Side-chain fit in a minibinder designed against a bacterial ferredoxin

The starting design was a helical minibinder of 73 residues, modelled against a ferredoxin from the Terrabacteria group, or possibly one domain of it. All structures and outcomes described here were computed, and none was tested by experiment.

Target sequence: MEEMESLIPEGNPMQSCIDICVKCSQICQECLNLCLQESDVKERMNCIKSLQDCSEICSTSACFMSRSSGNIRELCNVCAIICQNCAAECRAFKDDHCPKCADMCHKCADECEKMINM

Starting binder: NPAFDDDAPESQLLLAIIERIAGRSYGFRSFLARYLREEGEAGLDARMRRNFSSPRLLRFLRRLAREVKREMS

The two are predicted to dock like this:
């Protein structure tokens, strides 16, 4: 099945950041659910809170960038900060999912920082 | 980059959403607490002024930082 990347003929200039934010939001929710199933879930509560924070800000950021908001710098700054915290919280765990989620959050933060400096 | 216009309708929507998410966020509050411990209030303020242009958002962040500082003691 063919994918439509954008309704904008020349493409959305923020498309890379939109794509990573959408994926990061999904990955954070999947990681959150997996953390809830771990035997050490009580030790994961700060990570779980961070995963929800990260998912929320990433999906919000993708929405604003999709609307071509002219004033996304403030939002991308907040998104980068929250994603960096989430990555750090996830790196405390050695299961199969948290390190992968941390990598995704780090990549998302990097893309958000690029938007700040465009 | 042009000065942020706090009064534009799009800006008001954006700022309200940022304030709601950042203010309630464990991750964002943890960032503020860590930055306050390592760099102090003056350091955090300089960081916020470097990254944010909105006067409204800067006032909100200063208020939030003071709230976080009180929670640290």
């Amino acid at each position: 099945m063919e994918e439509m990347e954008s309704l904008i003929p020349e493409g959305n200039p923020m498309q890379s950041c939109i794509d990573i934010c959408v994926k990061c939001s999904q990955i954070c929710q999947e990681c959150l659910n997996l953390c809830l199933q771990e035997s050490d879930v009580k030790e994961r509560m700060n990570c779980i809170k961070s995963l929800q924070d990260c998912s929320e800000i990433c999906s919000t950021s993708a929405c604003f960038m999709s609307r071509s908001s002219g004033n996304i710098r403030e939002l991308c700054n907040v998104c980068a900060i929250i994603c960096q915290n989430c990555a750090a919280e996830c790196r405390a765990f050695k299961d199969d999912h948290c390190p992968k989620c941390a990598d995704m959050c780090h990549k998302c933060a990097d893309e958000c920082e690029k938007m700040i400096n465009m | 980059n042009p000065a942020f216009d706090d009064d534009a309708p799009e800006s008001q929507l954006l700022l309200a959403i940022i304030e709601r998410i950042a203010g309630r966020s464990y991750g964002f509050r943890s960032f503020l607490a860590r930055y306050l411990r390592e760099e102090g209030e003056a350091g955090l303020d300089a960081r916020m002024r470097r990254n944010f242009s909105s006067p409204r958002l800067l006032r909100f962040l200063r208020r939030l930082a003071r709230e976080v500082k009180r929670e640290m003691s």

The binder's first helix lay across the target's helices, with Leu13, Leu14 and Ile17 gathered around target Phe64. From the second helix, Phe28 and Phe31 met a hydrophobic patch around target Ile81, while the loop after the third helix rested against target Glu74. Each variant was made from the current lead, meaning the best design so far, and every mutation was in the binder.

The first variant combined alanine 8 to serine with leucine 13 to alanine and produced a predicted gain in binding. Position 8, in a loop, made no steady contact in either form, and shortening residue 13 removed its packing against target Phe64. The leucine may have been crowding that ring, although the mutations were not separated. This variant became the current lead.

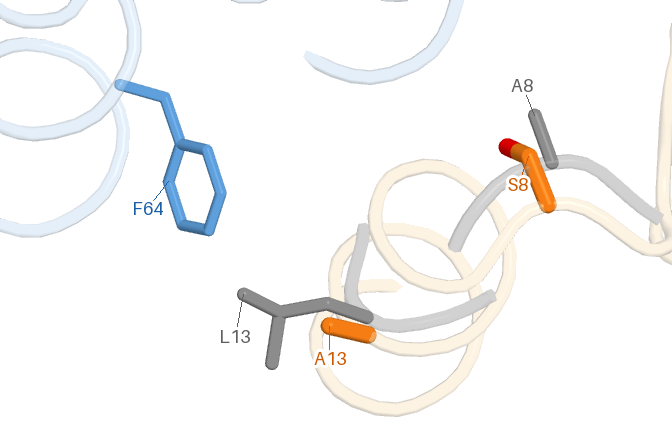
Leucine 13 to alanine and alanine 8 to serine, with target Phe64; old side chains are gray, new ones orange and target residues blue. Each close-up shows one of several predicted models, with close polar atoms joined by dashes; some don't hold up in repeat predictions, and the text doesn't count them.

Versus the current lead, phenylalanine 31 to alanine was predicted to bind about equally well. The ring had packed against target Ile81, whereas alanine only grazed Ile81 and Asn85. Binder Ser30 gained a hydrogen bond to target Asn85, while those from Glu10 and the Asn51 side chain were lost. The ring appeared dispensable, but the lead stayed unchanged.

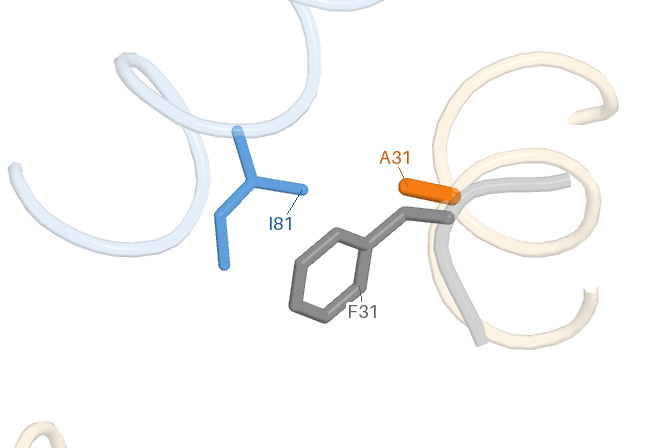
Phenylalanine 31 to alanine, with target Ile81.

With glutamate 10 to leucine and serine 25 to arginine, predicted binding was severely impaired. Glu10 had hydrogen-bonded to target Ser69, and Ser25 to target Asp53. No reliable pose emerged for the variant. Leucine cannot form side-chain hydrogen bonds, and arginine may be too long for the serine's place despite its complementary charge, so either could have been responsible.

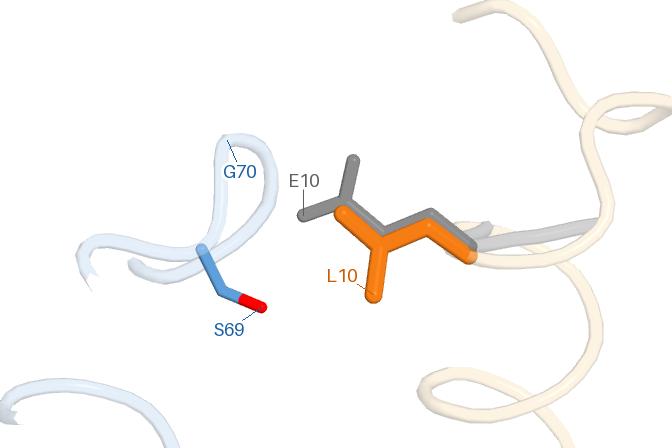
Glutamate 10 to leucine, laid onto the earlier design's pose, with target Ser69 and Gly70.

Leucine 14 to alanine, together with arginine 47 to tyrosine, came out ahead in predicted binding. Ala14 kept the leucine's contacts with target Phe64 and Asn71 but no longer reached Leu75. Residue 47, in the third helix, only brushed target Ile81 before and after. Binder Ser25 gained packing on target Ile82, while Phe4 and Glu10 lost contacts, suggesting that the binder had settled differently. Both mutations were carried forward.

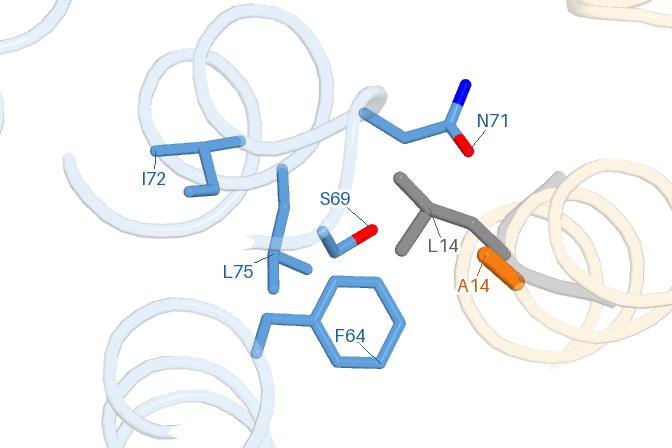
Leucine 14 to alanine, with target Phe64, Ser69, Asn71, Ile72 and Leu75.

Phenylalanine 31 to isoleucine gave a loss in predicted affinity. Isoleucine still packed against target Ile81 and also reached Asn85, so the contacts did not explain the result. Since alanine had been tolerated here, an awkward fit of the branched side chain is more plausible than a need for the ring.

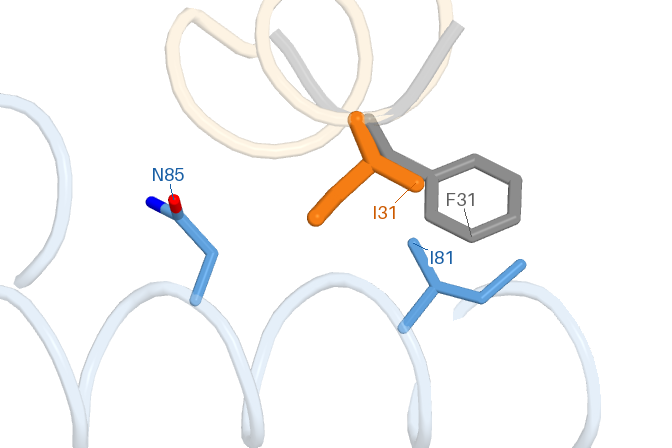
Phenylalanine 31 to isoleucine, with target Ile81 and Asn85.

Introduced into the current lead, isoleucine 17 to valine produced no net change in predicted binding. Both residues packed against target Phe64 from the first helix. Valine is one carbon smaller but similarly branched, and that carbon apparently mattered little. The lead kept its isoleucine.

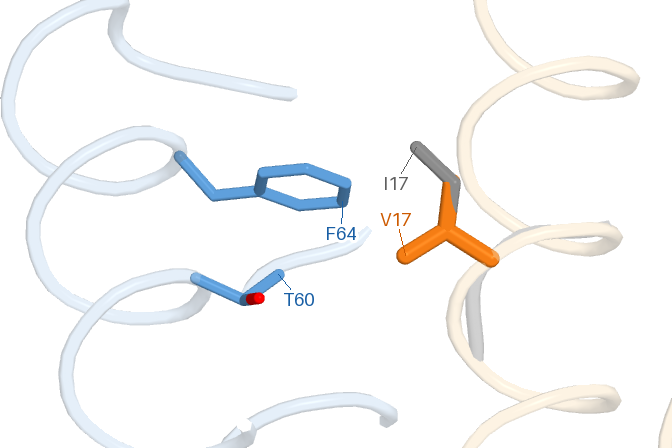
Isoleucine 17 to valine, with target Thr60 and Phe64.

A variant carrying isoleucine 18 to leucine and alanine 22 to tryptophan was predicted to bind far worse. Ile18 had packed against target Phe64 and Leu75, but leucine made only glancing contact with Ile57 and Leu75. Ala22 had just reached target Val78, whereas tryptophan pressed against both Leu75 and Val78. The large ring may have wedged the helix away, though the altered shape at 18 could also have been costly.

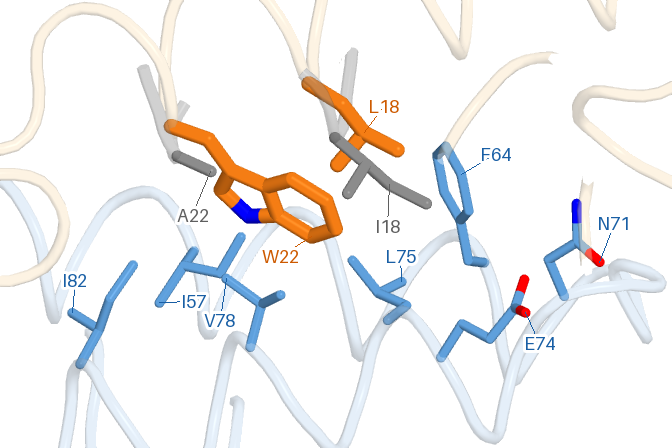
Isoleucine 18 to leucine and alanine 22 to tryptophan, with target residues including Ile57, Phe64, Leu75 and Val78.

With isoleucine 17 to alanine, predicted binding improved. Alanine still packed against target Phe64, and binder Glu10 now lay against Phe64 and Arg67, forming a salt bridge with the arginine. Ala14 lost its contact with target Asn71, and Ser25 its contact with Ile82. Removing the branch, which valine had retained, probably let the helix sit more snugly against the aromatic ring. This variant became the current lead.

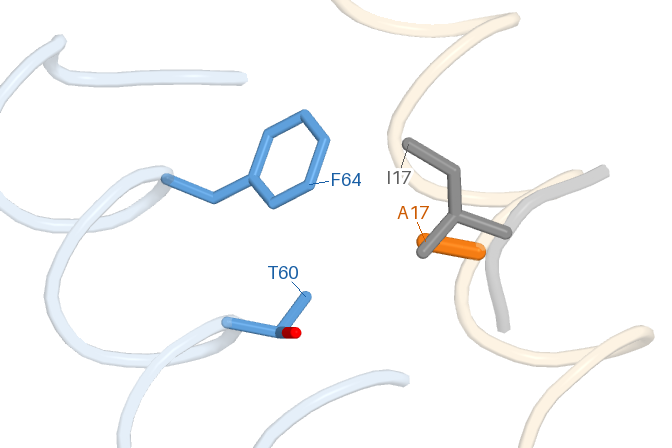
Isoleucine 17 to alanine, with target Thr60 and Phe64.

Serine 11 to lysine, paired with arginine 24 to tyrosine, fell behind in predicted binding. Ser11 had made a backbone hydrogen bond with target Asn71, and lysine instead leaned on Gly70. At the far end of the same helix, Arg24 had formed a salt bridge with target Glu56, whereas tyrosine scarcely reached Asp53. Either lost polar interaction could account for the decline.

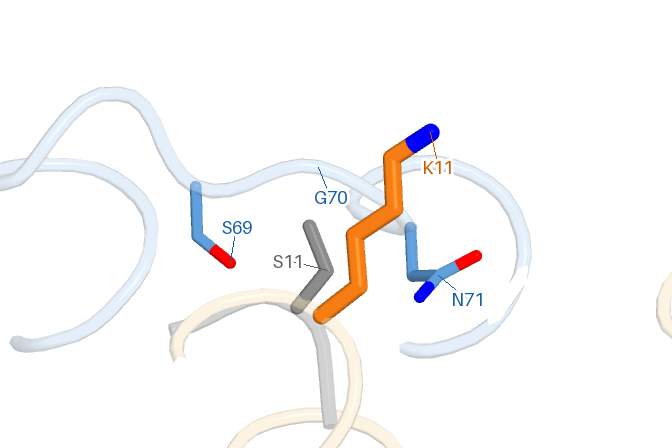
Serine 11 to lysine, with target Ser69, Gly70 and Asn71.

For alanine 13 to isoleucine, the prediction was a loss of affinity. Ala13 had by now come to pack against target Phe64, and isoleucine did likewise. However, binder Glu10 lost its packing on target Phe64 and its salt bridge with Arg67, and new contacts around target Gly70 and Asn71 did not compensate. Added bulk seemed to displace the helix, echoing the result at position 17.

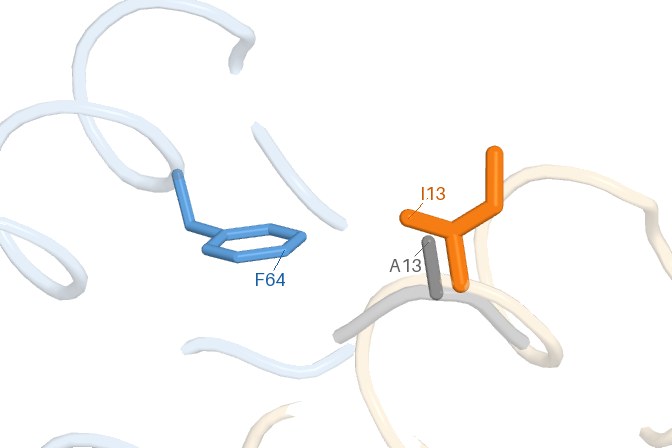
Alanine 13 to isoleucine, with target Phe64.

Introducing alanine 13 to aspartate and asparagine 51 to aspartate produced a predicted loss in binding. Asp13 still lay against target Phe64, a poor partner for a carboxylate. At the end of the third helix, Asp51 lost the asparagine's backbone hydrogen bond with target Asn77 and sat loosely near Glu74, where like charges could repel. The two effects could not be separated.

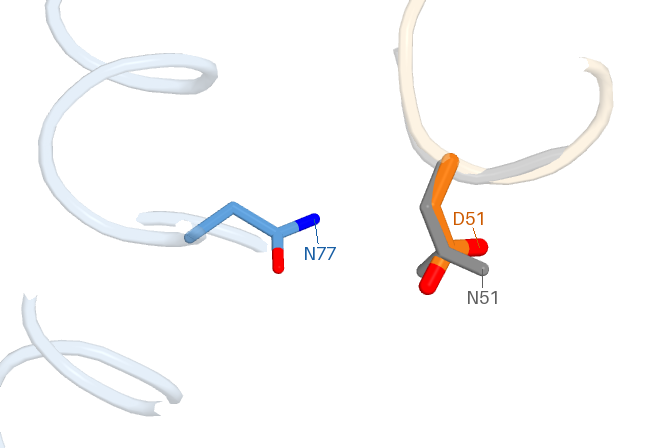
Asparagine 51 to aspartate, with target Asn77.

Versus the current lead, arginine 24 to histidine was expected to bind about as well. A hydrogen bond to target Glu56 replaced the salt bridge. A polar link to this carboxylate may be sufficient without a full positive charge. The lead retained arginine.

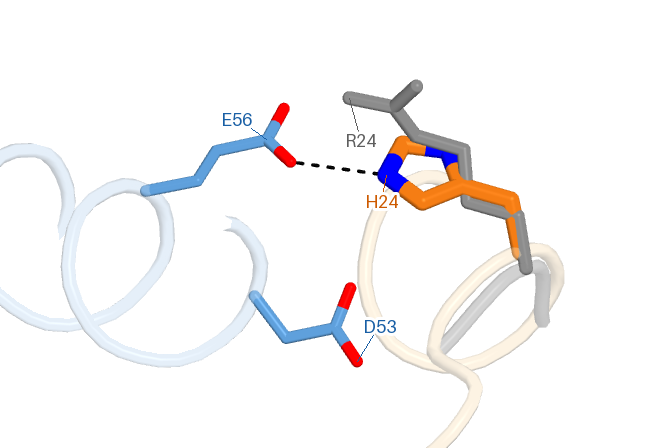
Arginine 24 to histidine, with target Asp53 and Glu56.

In the variant with alanine 17 to tryptophan and phenylalanine 52 to lysine, modelled binding was greatly impaired. Trp17 spread across target Ile57, Thr60 and Phe64, while binder Glu10 and Ala13 lost their packing on Phe64. In the loop, Phe52 had covered target Glu74, Asn77 and Val78, but lysine lay against Arg73 instead. Crowding at one site and lost aromatic packing at the other may both have contributed.

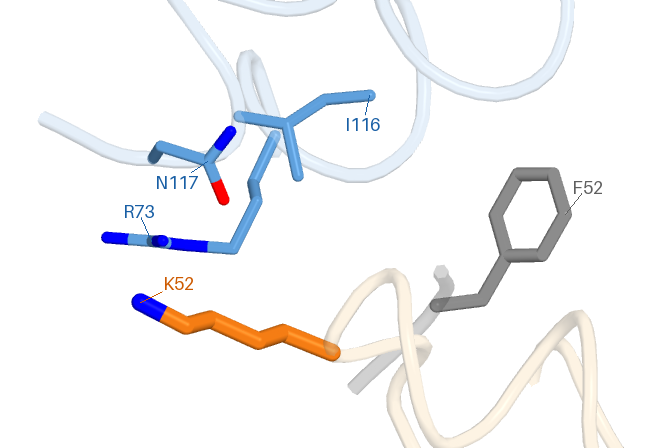
Phenylalanine 52 to lysine, with the old binder laid onto the new pose, and target Arg73, Ile116 and Asn117.

Leucine 57 to isoleucine was judged neutral for predicted binding. This fourth-helix residue lost its packing against target Glu74, while binder Ser54 gained contact there. The leucine's contact was apparently minor or replaceable, and the mutation was not adopted.

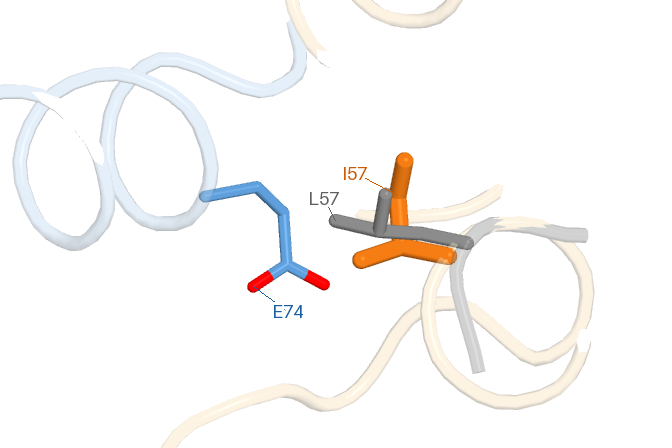
Leucine 57 to isoleucine, with target Glu74.

Arginine 34 to glutamate left predicted affinity about level. The arginine, in the second helix, had only skimmed target Asn85, and glutamate made no steady contact. Reversing the charge probably mattered little so near the edge of the interface, and the lead stood.

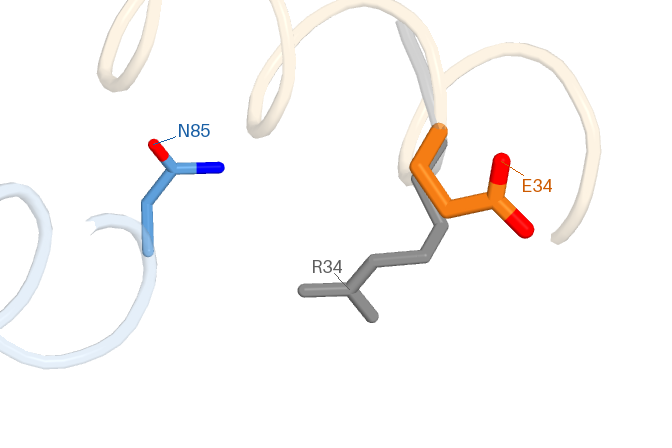
Arginine 34 to glutamate, with target Asn85.

Together, proline 2 to serine and alanine 14 to valine produced no net change in predicted binding. Residue 2 stayed clear of the target. Valine added target Asn71 and Leu75 to the alanine's contact with Phe64, while binder Glu10 lost packing on target Arg67. Position 14 thus seemed to have room for modest bulk, but neither mutation was kept.

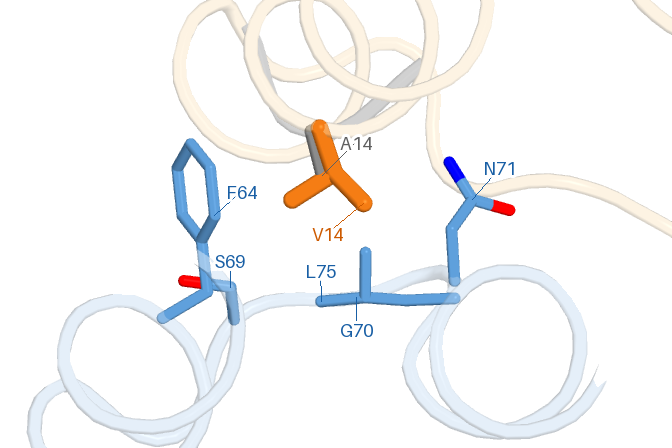
Alanine 14 to valine, with target Phe64, Ser69, Gly70, Asn71 and Leu75.

Serine 11 to glutamine with alanine 22 to leucine was predicted to bind far worse than the current lead. Gln11 lost the backbone hydrogen bond with target Asn71 and only brushed that loop. Leu22 packed against target Val78, which alanine had hardly reached, and binder Glu10 lost its packing on target Phe64, Arg67 and Ser69. As with tryptophan, bulk at 22 may have lifted the helix, but neither substitution there was tested alone.

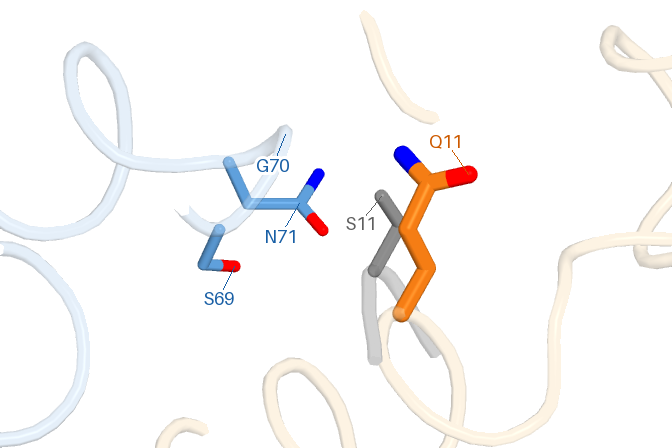
Serine 11 to glutamine, with target Ser69, Gly70 and Asn71.

With phenylalanine 28 to leucine, predicted binding was sharply impaired. The ring had spanned target Val78, Ile81 and Ile82, whereas leucine reached only Ile81. Because this was the only mutation, the result points to a need for a broad side chain to cover that hydrophobic patch.

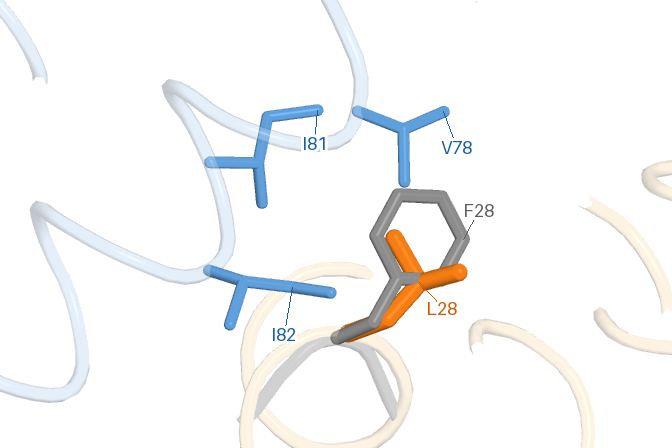
Phenylalanine 28 to leucine, with target Val78, Ile81 and Ile82.

The best design overall was therefore the lead established by isoleucine 17 to alanine, which also carried Ser8, Ala13, Ala14 and Tyr47. It had a confidently modelled interface and was predicted to bind far better than the start.

Final binder: NPAFDDDSPESQAALAAIERIAGRSYGFRSFLARYLREEGEAGLDAYMRRNFSSPRLLRFLRRLAREVKREMS

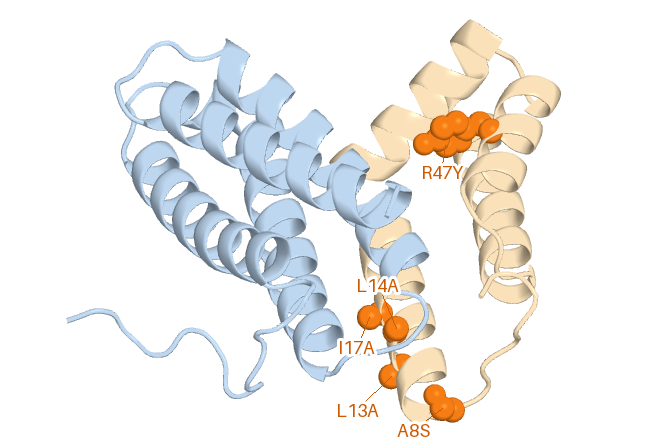
The final complex, with the target in pale blue, the binder in pale orange and side chains that differ from the start as orange spheres.

For this target, the predictions favor small side chains facing Phe64: alanine at binder positions 13 and 17, and alanine or valine at 14. The hydrophobic surface around target Val78 favors larger partners, most clearly Phe28 and probably Phe52 and Ile18, although those two were changed only alongside other mutations. Binder positions 31, 34 and 57 appear less demanding.

Around this core, the models favor binder Glu10 beside target Arg67, Ser11 beside Asn71, Ser25 beside Asp53, Asn51 beside Asn77, and arginine or histidine at 24 beside Glu56. Binder Arg20, Ile21 and Tyr26 also held contacts but were never varied. The predictions argue against shrinking Phe28 or placing isoleucine at 13 or 31, and more tentatively against bulk at 11 or 22, tryptophan at 17 and negative charge at 13 or 51.